Target, a type II toxin-antitoxin system RelE/ParE family toxin from Bacillota: MMDTFSVVFYETLSGDKPAKVFLNELSDKQRAKTIRDLKILELYGNRLREPQSKYLEEGIYELRTKQGSNISSILYFFFVGKCIVLTNGFVKKSMKTPKDAITLAVKYKKDYIERYR

Starting design, a 93-residue minibinder: NEEEEEEEEENKKVFRKAIEILKKMKELADSSEEVVPALLLELILTIGEADPKLQLILYEQVDEIMKGMKKNIEEYVEKIEDFIKLLEKLLKQ

Predicted starting complex, target first:
């Protein structure tokens, strides 16, 4: 059968899943469109390119979902075994990605890799 | 009312089209590696045309199909059949 990526939510040591919390806080319309884009990401994996996916830094990518004047963004990284790990999400009004969100995603990535080596 | 009826009819068009795509995916499950990814993309985009709450429910079924696809052809076909049954129930409403 076709071999696709698996999308998982990063989970903190306390059991919180920041990207899942973000998704659940979105309106039904924003959440549905973001989930559609997550399914496309799962199907294409590392073949997904701009404008839907943008490389940021330190192996962190941004999945961008435009809804009206807002952009719902989920940050993610690739892990072994065709795994896509969703770290955190935010809503922005411009194409500029907040530095503190990137810093957080990098922190979560390092924590994940340390735990699942 | 007329707005609610129009929305229901638009959703039913999505259900009918999704069933058509799912039947093709089932027929071609064992025959072509390139056709299945294209059909799955078409299904994902077709679901995107339904009302948002319905999209959320229907994408859960796409998840099940993708999980089955990673296991084996029997699980893949089973999840397709489950999704078709759900859509047929929704058409009867």
């Amino acid at each position: 059968m076709m071999d696709t990526f698996s999308v998982v939510f990063y989970e903190t040591l306390s059991g919180d899943k920041p990207a899942k919390v973000f998704l659940n806080e979105l309106s039904d319309k924003q959440r549905a469109k973001t989930i559609r884009d997550l399914k496309i990401l799962e199907l294409y994996g590392n073949r997904l390119r701009e404008p839907q996916s943008k490389y940021l830094e330190e192996g962190i990518y941004e999945l961008r979902t435009k809804q009206g004047s807002n952009i719902s963004s989920i940050l993610y990284f690739f892990f072994v075994g065709k795994c896509i790990v969703l770290t955190n999400g935010f809503v922005k009004k411009s194409m500029k990605t907040p530095k503190d969100a990137i810093t957080l995603a990098v922190k979560y990535k390092k924590d994940y890799i340390e735990r699942y080596r | 009312n007329e707005e609610e009826e129009e929305e229901e009819e638009e959703n039913k068009k999505v259900f009918r089209k999704a069933i058509e795509i799912l039947k093709k995916m089932k027929e071609l499950a064992d025959s072509s590696e390139e056709v299945v990814p294209a059909l799955l993309l078409e299904l994902i985009l077709t679901i995107g045309e339904a009302d948002p709450k319905l999209q959320l429910i229907l994408y859960e079924q796409v998840d099940e199909i993708m999980k089955g696809m990673k296991k084996n052809i029997e699980e893949y076909v089973e999840k397709i059949e489950d999704f078709i049954k759900l859509l047929e129930k929704l058409l009867k409403q």

The site comprises the target's N-terminal segment, M1 to S6, and a helical stretch from D28 to Y44, where nonpolar side chains lie among charged ones. Binder helices 2 and 3 cover that stretch, while the end of helix 3 and helix 4 meet the N-terminus. All structures and binding effects here are model predictions, and experiments might show otherwise. Each mutant is compared with the parent, the best design up to that point.

M to F at position 66 with K to R at position 70 gives what is probably a better binder, by prediction. In helix 3, F66 keeps target E42 and trades L43 for T4. R70 hydrogen-bonds to target T4, replacing the lysine's links to F5, S6 and E42. A closer fit around T4 may help, though neither change is tested alone. This mutant becomes the parent.

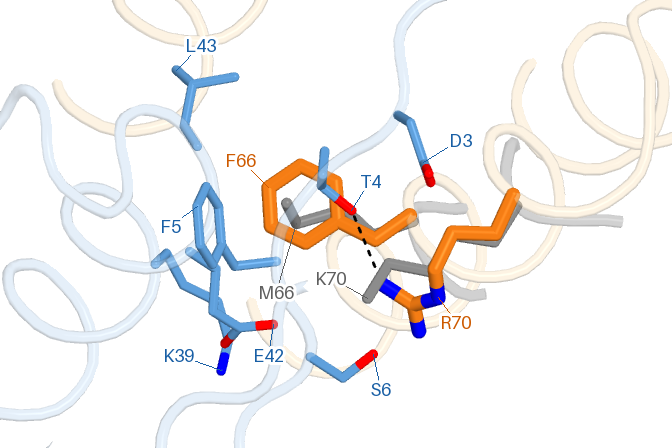
Changes at 66 and 70 near target T4, E42 and L43, with old side chains gray, new ones orange and target residues blue. In every panel, a dashed line is a polar contact in that particular model; the text follows the consensus of the predictions, so the two can differ.

As a result of V to R at position 36 and E to K at position 78, predicted affinity holds. Binder R36, in helix 2, forms a salt bridge with target D3 where valine had no stable contact, and position 78 stays off the target. The parent is kept.

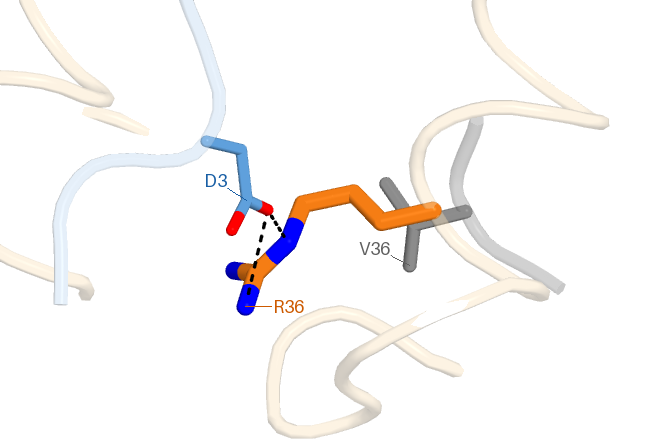
V to R at position 36, with target D3.

The predicted effect on affinity of L to R at position 56 is strongly detrimental. The helix 3 leucine rests on target R31 and A32. Arginine makes no lasting contact, and binder P52, K53 and Q55 lose contacts too. A long cation probably fits poorly beside target R31, so the parent stays.

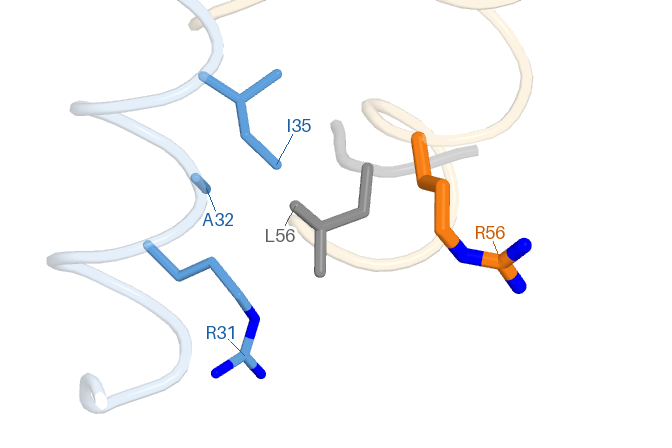
L to R at position 56, with target R31, A32 and I35.

A to L at position 29, L to Y at position 41 and I to F at position 44 yield a much worse binder in the model, with no reliable placement on the target. In the parent, which is kept, loop residue A29 grazes target M1, while L41 and I44 of helix 2 flank target I40. Aromatic rings may be too bulky there.

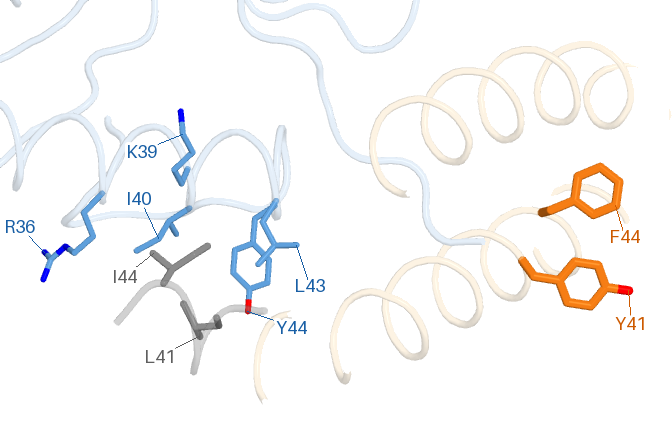
Changes at 41 and 44, overlaid on the parent's pose, with target K39, I40 and Y44.

As a result of Q to E at position 55, computed affinity is about the same. This helix 3 residue still lies against target A32 and adds a salt bridge to K33, whose benefit may be offset by the cost of shedding water. The change is not retained.

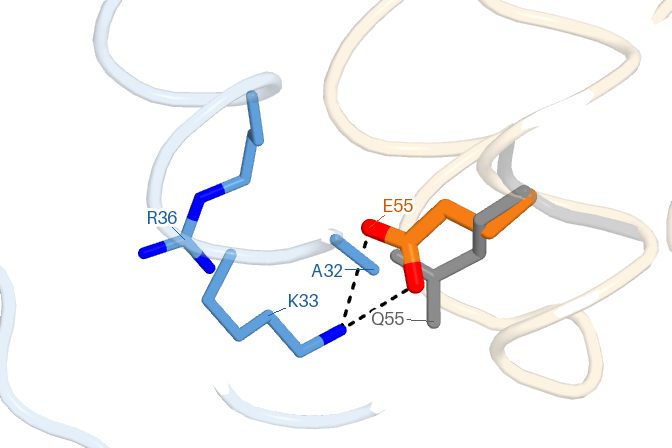
Q to E at position 55, with target A32, K33 and R36.

The expected effect of P to I at position 37, Y to H at position 59 and M to F at position 69 is a large loss of affinity. Binder I37 adds target L43 and Y44 to its M2 contact, but the smaller H59 loses target R36 and F69 loses T4. Other helix 3 contacts also lapse, suggesting that the helix sits less well. The parent stands.

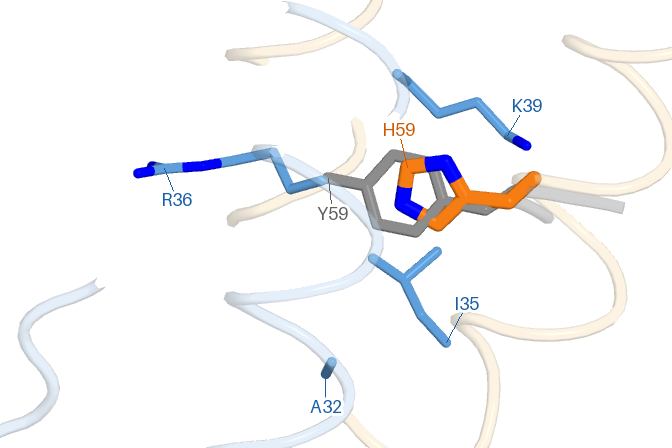
Y to H at position 59, with target I35, R36 and K39.

Q to M at position 55 with Y to F at position 59 is predicted to make a worse binder and is dropped. M55 still meets target A32, and F59 still meets target I35, R36 and K39, although binder M69 leaves target M1. These contacts explain little; the lost polar groups may suit such charged surroundings.

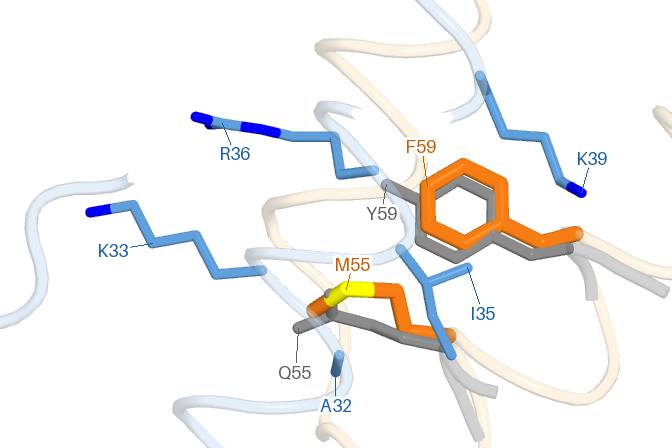
Changes at 55 and 59, with target A32, I35, R36 and K39.

As a result of A to G at position 29 and L to K at position 40, predicted affinity decreases. G29 no longer brushes target M1, and K40 takes over the leucine's contact with target L43. Charge beside that nonpolar residue, or a more flexible loop, could be responsible. Neither change is kept.

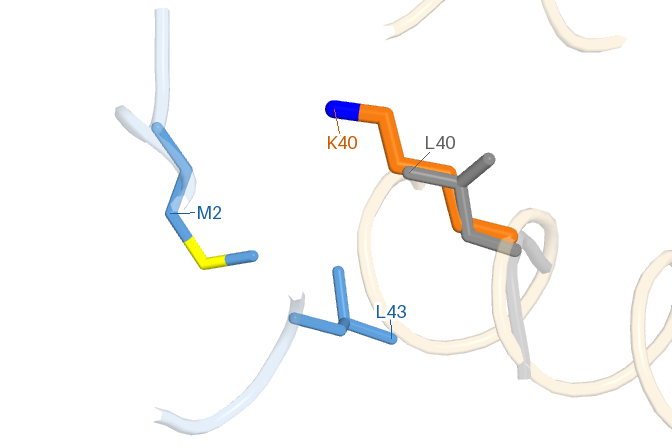
L to K at position 40, with target M2 and L43.

The modelled effect on affinity of K to R at position 53 is detrimental. Lysine lies against target D28 early in binder helix 3, and arginine forms a salt bridge with it instead. The contacts do not account for the loss, and lysine stays.

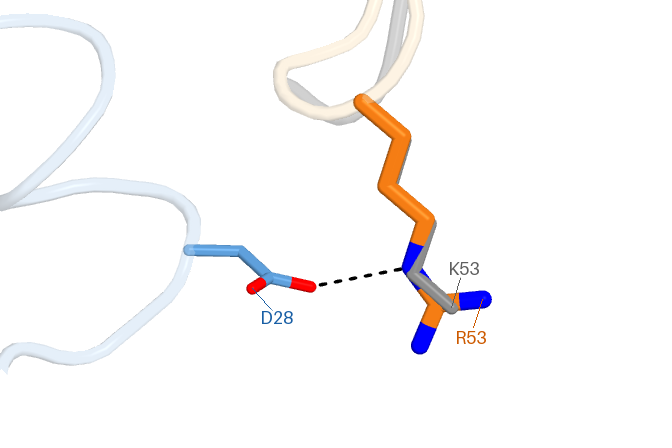
K to R at position 53, with target D28.

V to R at position 36, L to A at position 40 and G to D at position 48, all in helix 2, give a probably better binder in the model. Binder R36 reaches target M1 and pairs with D3, while A40 preserves the contact with target L43. D48 forms salt bridges with target K33 and R36 where glycine had no stable contact. Since arginine at 36 brought no gain earlier, the acid is a plausible contributor, though it is not isolated. This is the new parent.

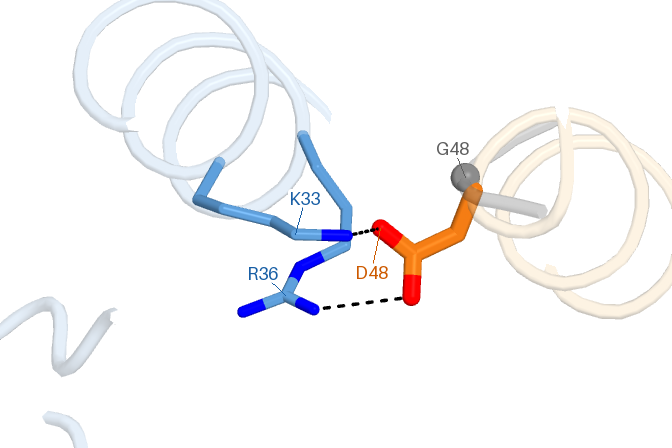
G to D at position 48, with target K33 and R36.

As a result of R to Q at position 36 and D to N at position 48, predicted affinity falls sharply. Q36 lets go of target M1 and D3. N48 hydrogen-bonds to target R36 but loses K33 and the salt bridges. Neutral amides apparently cannot replace this pair of charges, which is retained.

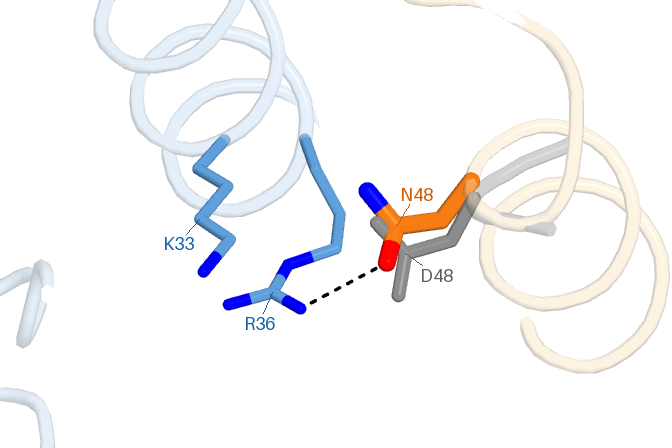
D to N at position 48, with target K33 and R36.

The computed effect on affinity of N to L at position 72 is severely detrimental, and no dependable complex emerges. The asparagine only skims target M1, so contacts offer little explanation. It may shape the loop between binder helices 3 and 4, and it stays.

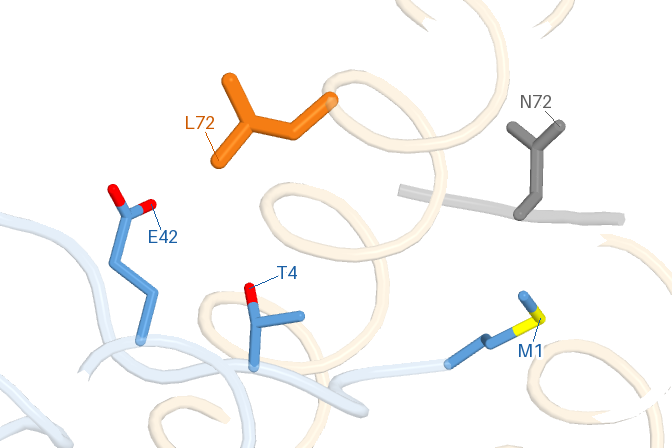
N to L at position 72, overlaid on the parent's pose, with target M1, T4 and E42.

L to K at position 41, M to Y at position 69 and K to Y at position 71 make a far worse binder by prediction. K41 keeps target Y44 but loses I40, Y69 keeps target T4 but loses M1 and D3, and Y71 loses a marginal contact with M1. Poorer packing in both regions is a likely cause. The parent is unchanged.

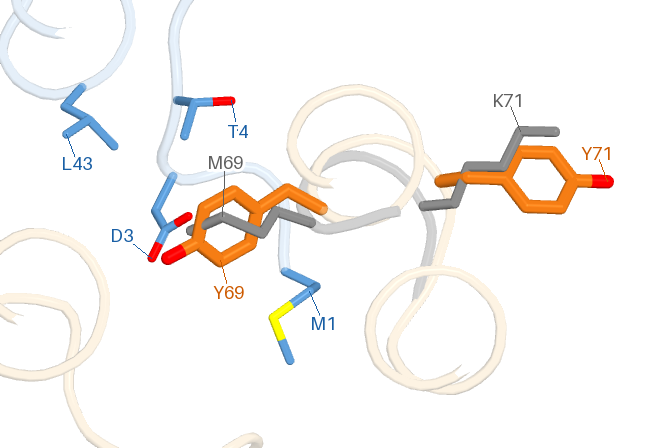
Changes at 69 and 71, with target M1, D3 and T4.

As a result of L to I at position 56 and M to F at position 69, modelled affinity decreases. I56 keeps target R31 and A32 while exchanging D28 for I35, and F69 has the same partners as methionine. Side-chain shape may matter at either position, and both changes are discarded.

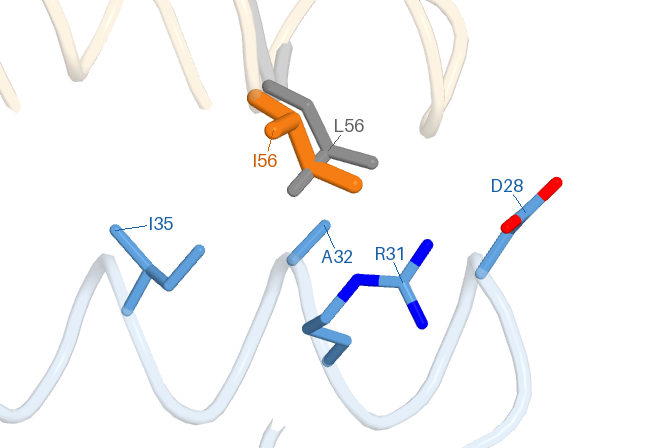
L to I at position 56, with target D28, R31, A32 and I35.

The predicted effect on affinity of P to H at position 52, D to W at position 63 and Y to W at position 76 is highly detrimental, leaving the binding mode uncertain. In the parent, which is kept, P52 sits on target D28 and K29, D63 pairs with target K39, and Y76 covers target M1. Added bulk or the missing acid could be the cause.

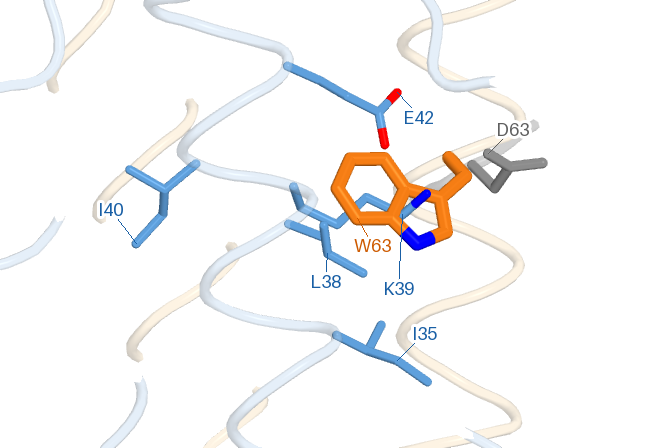
D to W at position 63, overlaid on the parent's pose, with target I35, K39 and E42.

P to K at position 37 is predicted to give a better binder. Proline makes only glancing contact with target L43 and Y44, whereas lysine lies along target D3 and L43 and hydrogen-bonds to their backbones. These bonds, and perhaps a more regular helix 2, appear to outweigh the like charge of nearby target R47. The mutant becomes the parent.

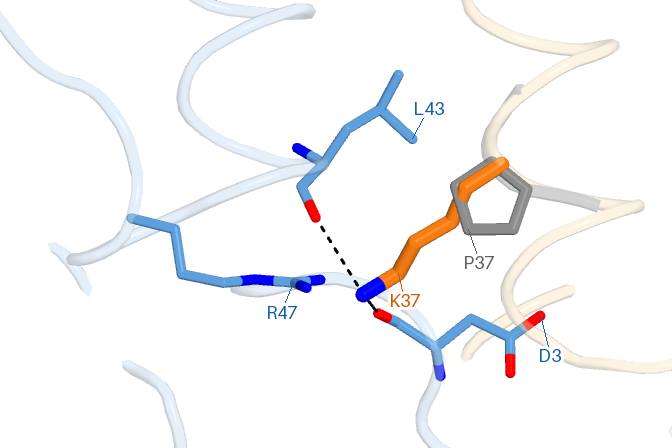
P to K at position 37, with target D3, L43 and R47.

As a result of R to H at position 36, I to A at position 44 and F to Q at position 66, predicted affinity drops steeply, and the model finds no trustworthy pose. The changes remove the arginine paired with target D3, the isoleucine on target K39 and I40, and the ring spanning target T4, K39, E42 and L43. Any of these losses could matter, and the parent remains.

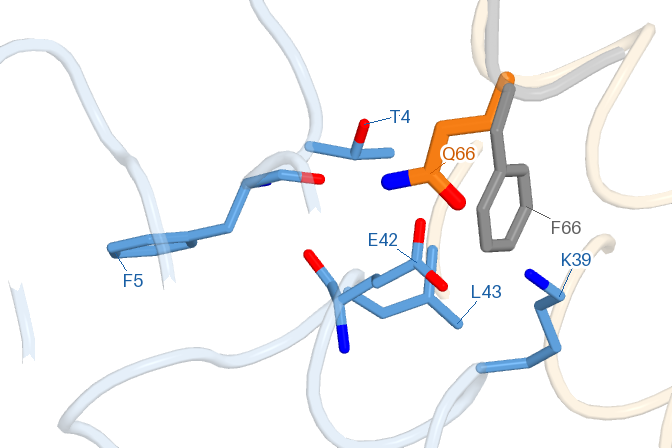
F to Q at position 66, overlaid on the parent's pose, with target T4, K39, E42 and L43.

For I to L at position 73, no effect on affinity is expected. Either helix 4 side chain rests on target M1, although binder M69 loses that contact in the mutant. Isoleucine is kept.

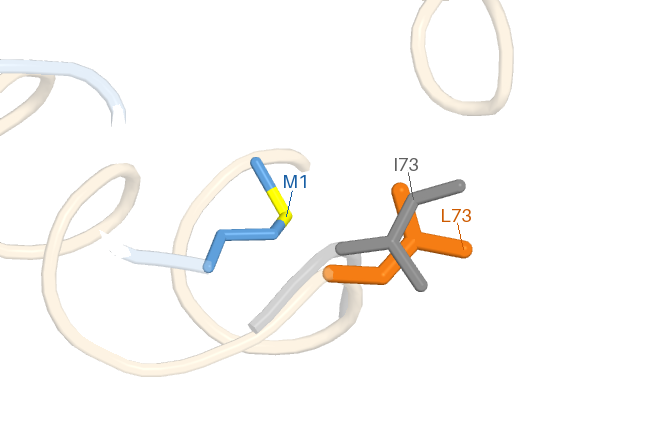
I to L at position 73, with target M1.

The best design carries R36, K37, A40, D48, F66 and R70. It is predicted to bind far better than the starting design, with a confidently modelled interface.

Final design: NEEEEEEEEENKKVFRKAIEILKKMKELADSSEEVRKALALELILTIDEADPKLQLILYEQVDEIFKGMRKNIEEYVEKIEDFIKLLEKLLKQ

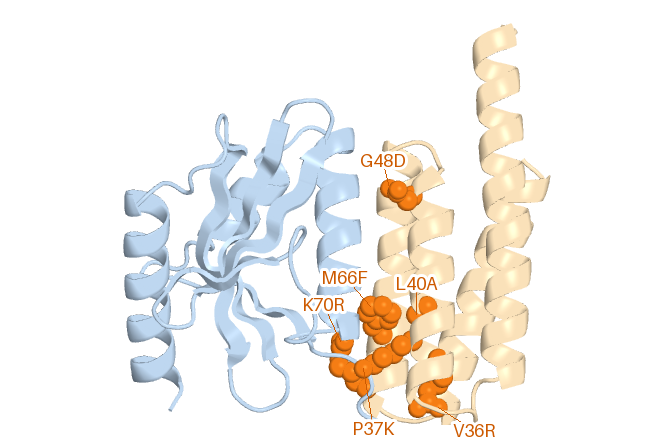
The final complex, with the target pale blue, the binder pale orange and side chains that differ from the start as orange spheres.

Against this target, the predictions favor nonpolar packing bordered by well-placed charges. Along the target helix, that means leucine at binder position 56 on R31 and A32, tyrosine at 59 on I35 and R36, and aliphatic residues at 41 and 44 around I40. Acids at binder positions 48 and 63 face target K33, R36 and K39. Toward the target's N-terminus, the favored binder residues are lysine at 37 for backbone hydrogen bonds, arginine at 36 beside D3, and phenylalanine at 66, methionine at 69 and arginine at 70 around T4. Isoleucine or leucine serves at 73.

Among single changes, the predictions disfavor arginine at binder positions 53 and 56 and leucine at 72. With less certainty, since the changes came in groups, they disfavor rings at 41, 44 and 69, lysine at 40 or 41, and neutralizing 36 and 48 together. An added salt bridge does not by itself ensure better predicted binding.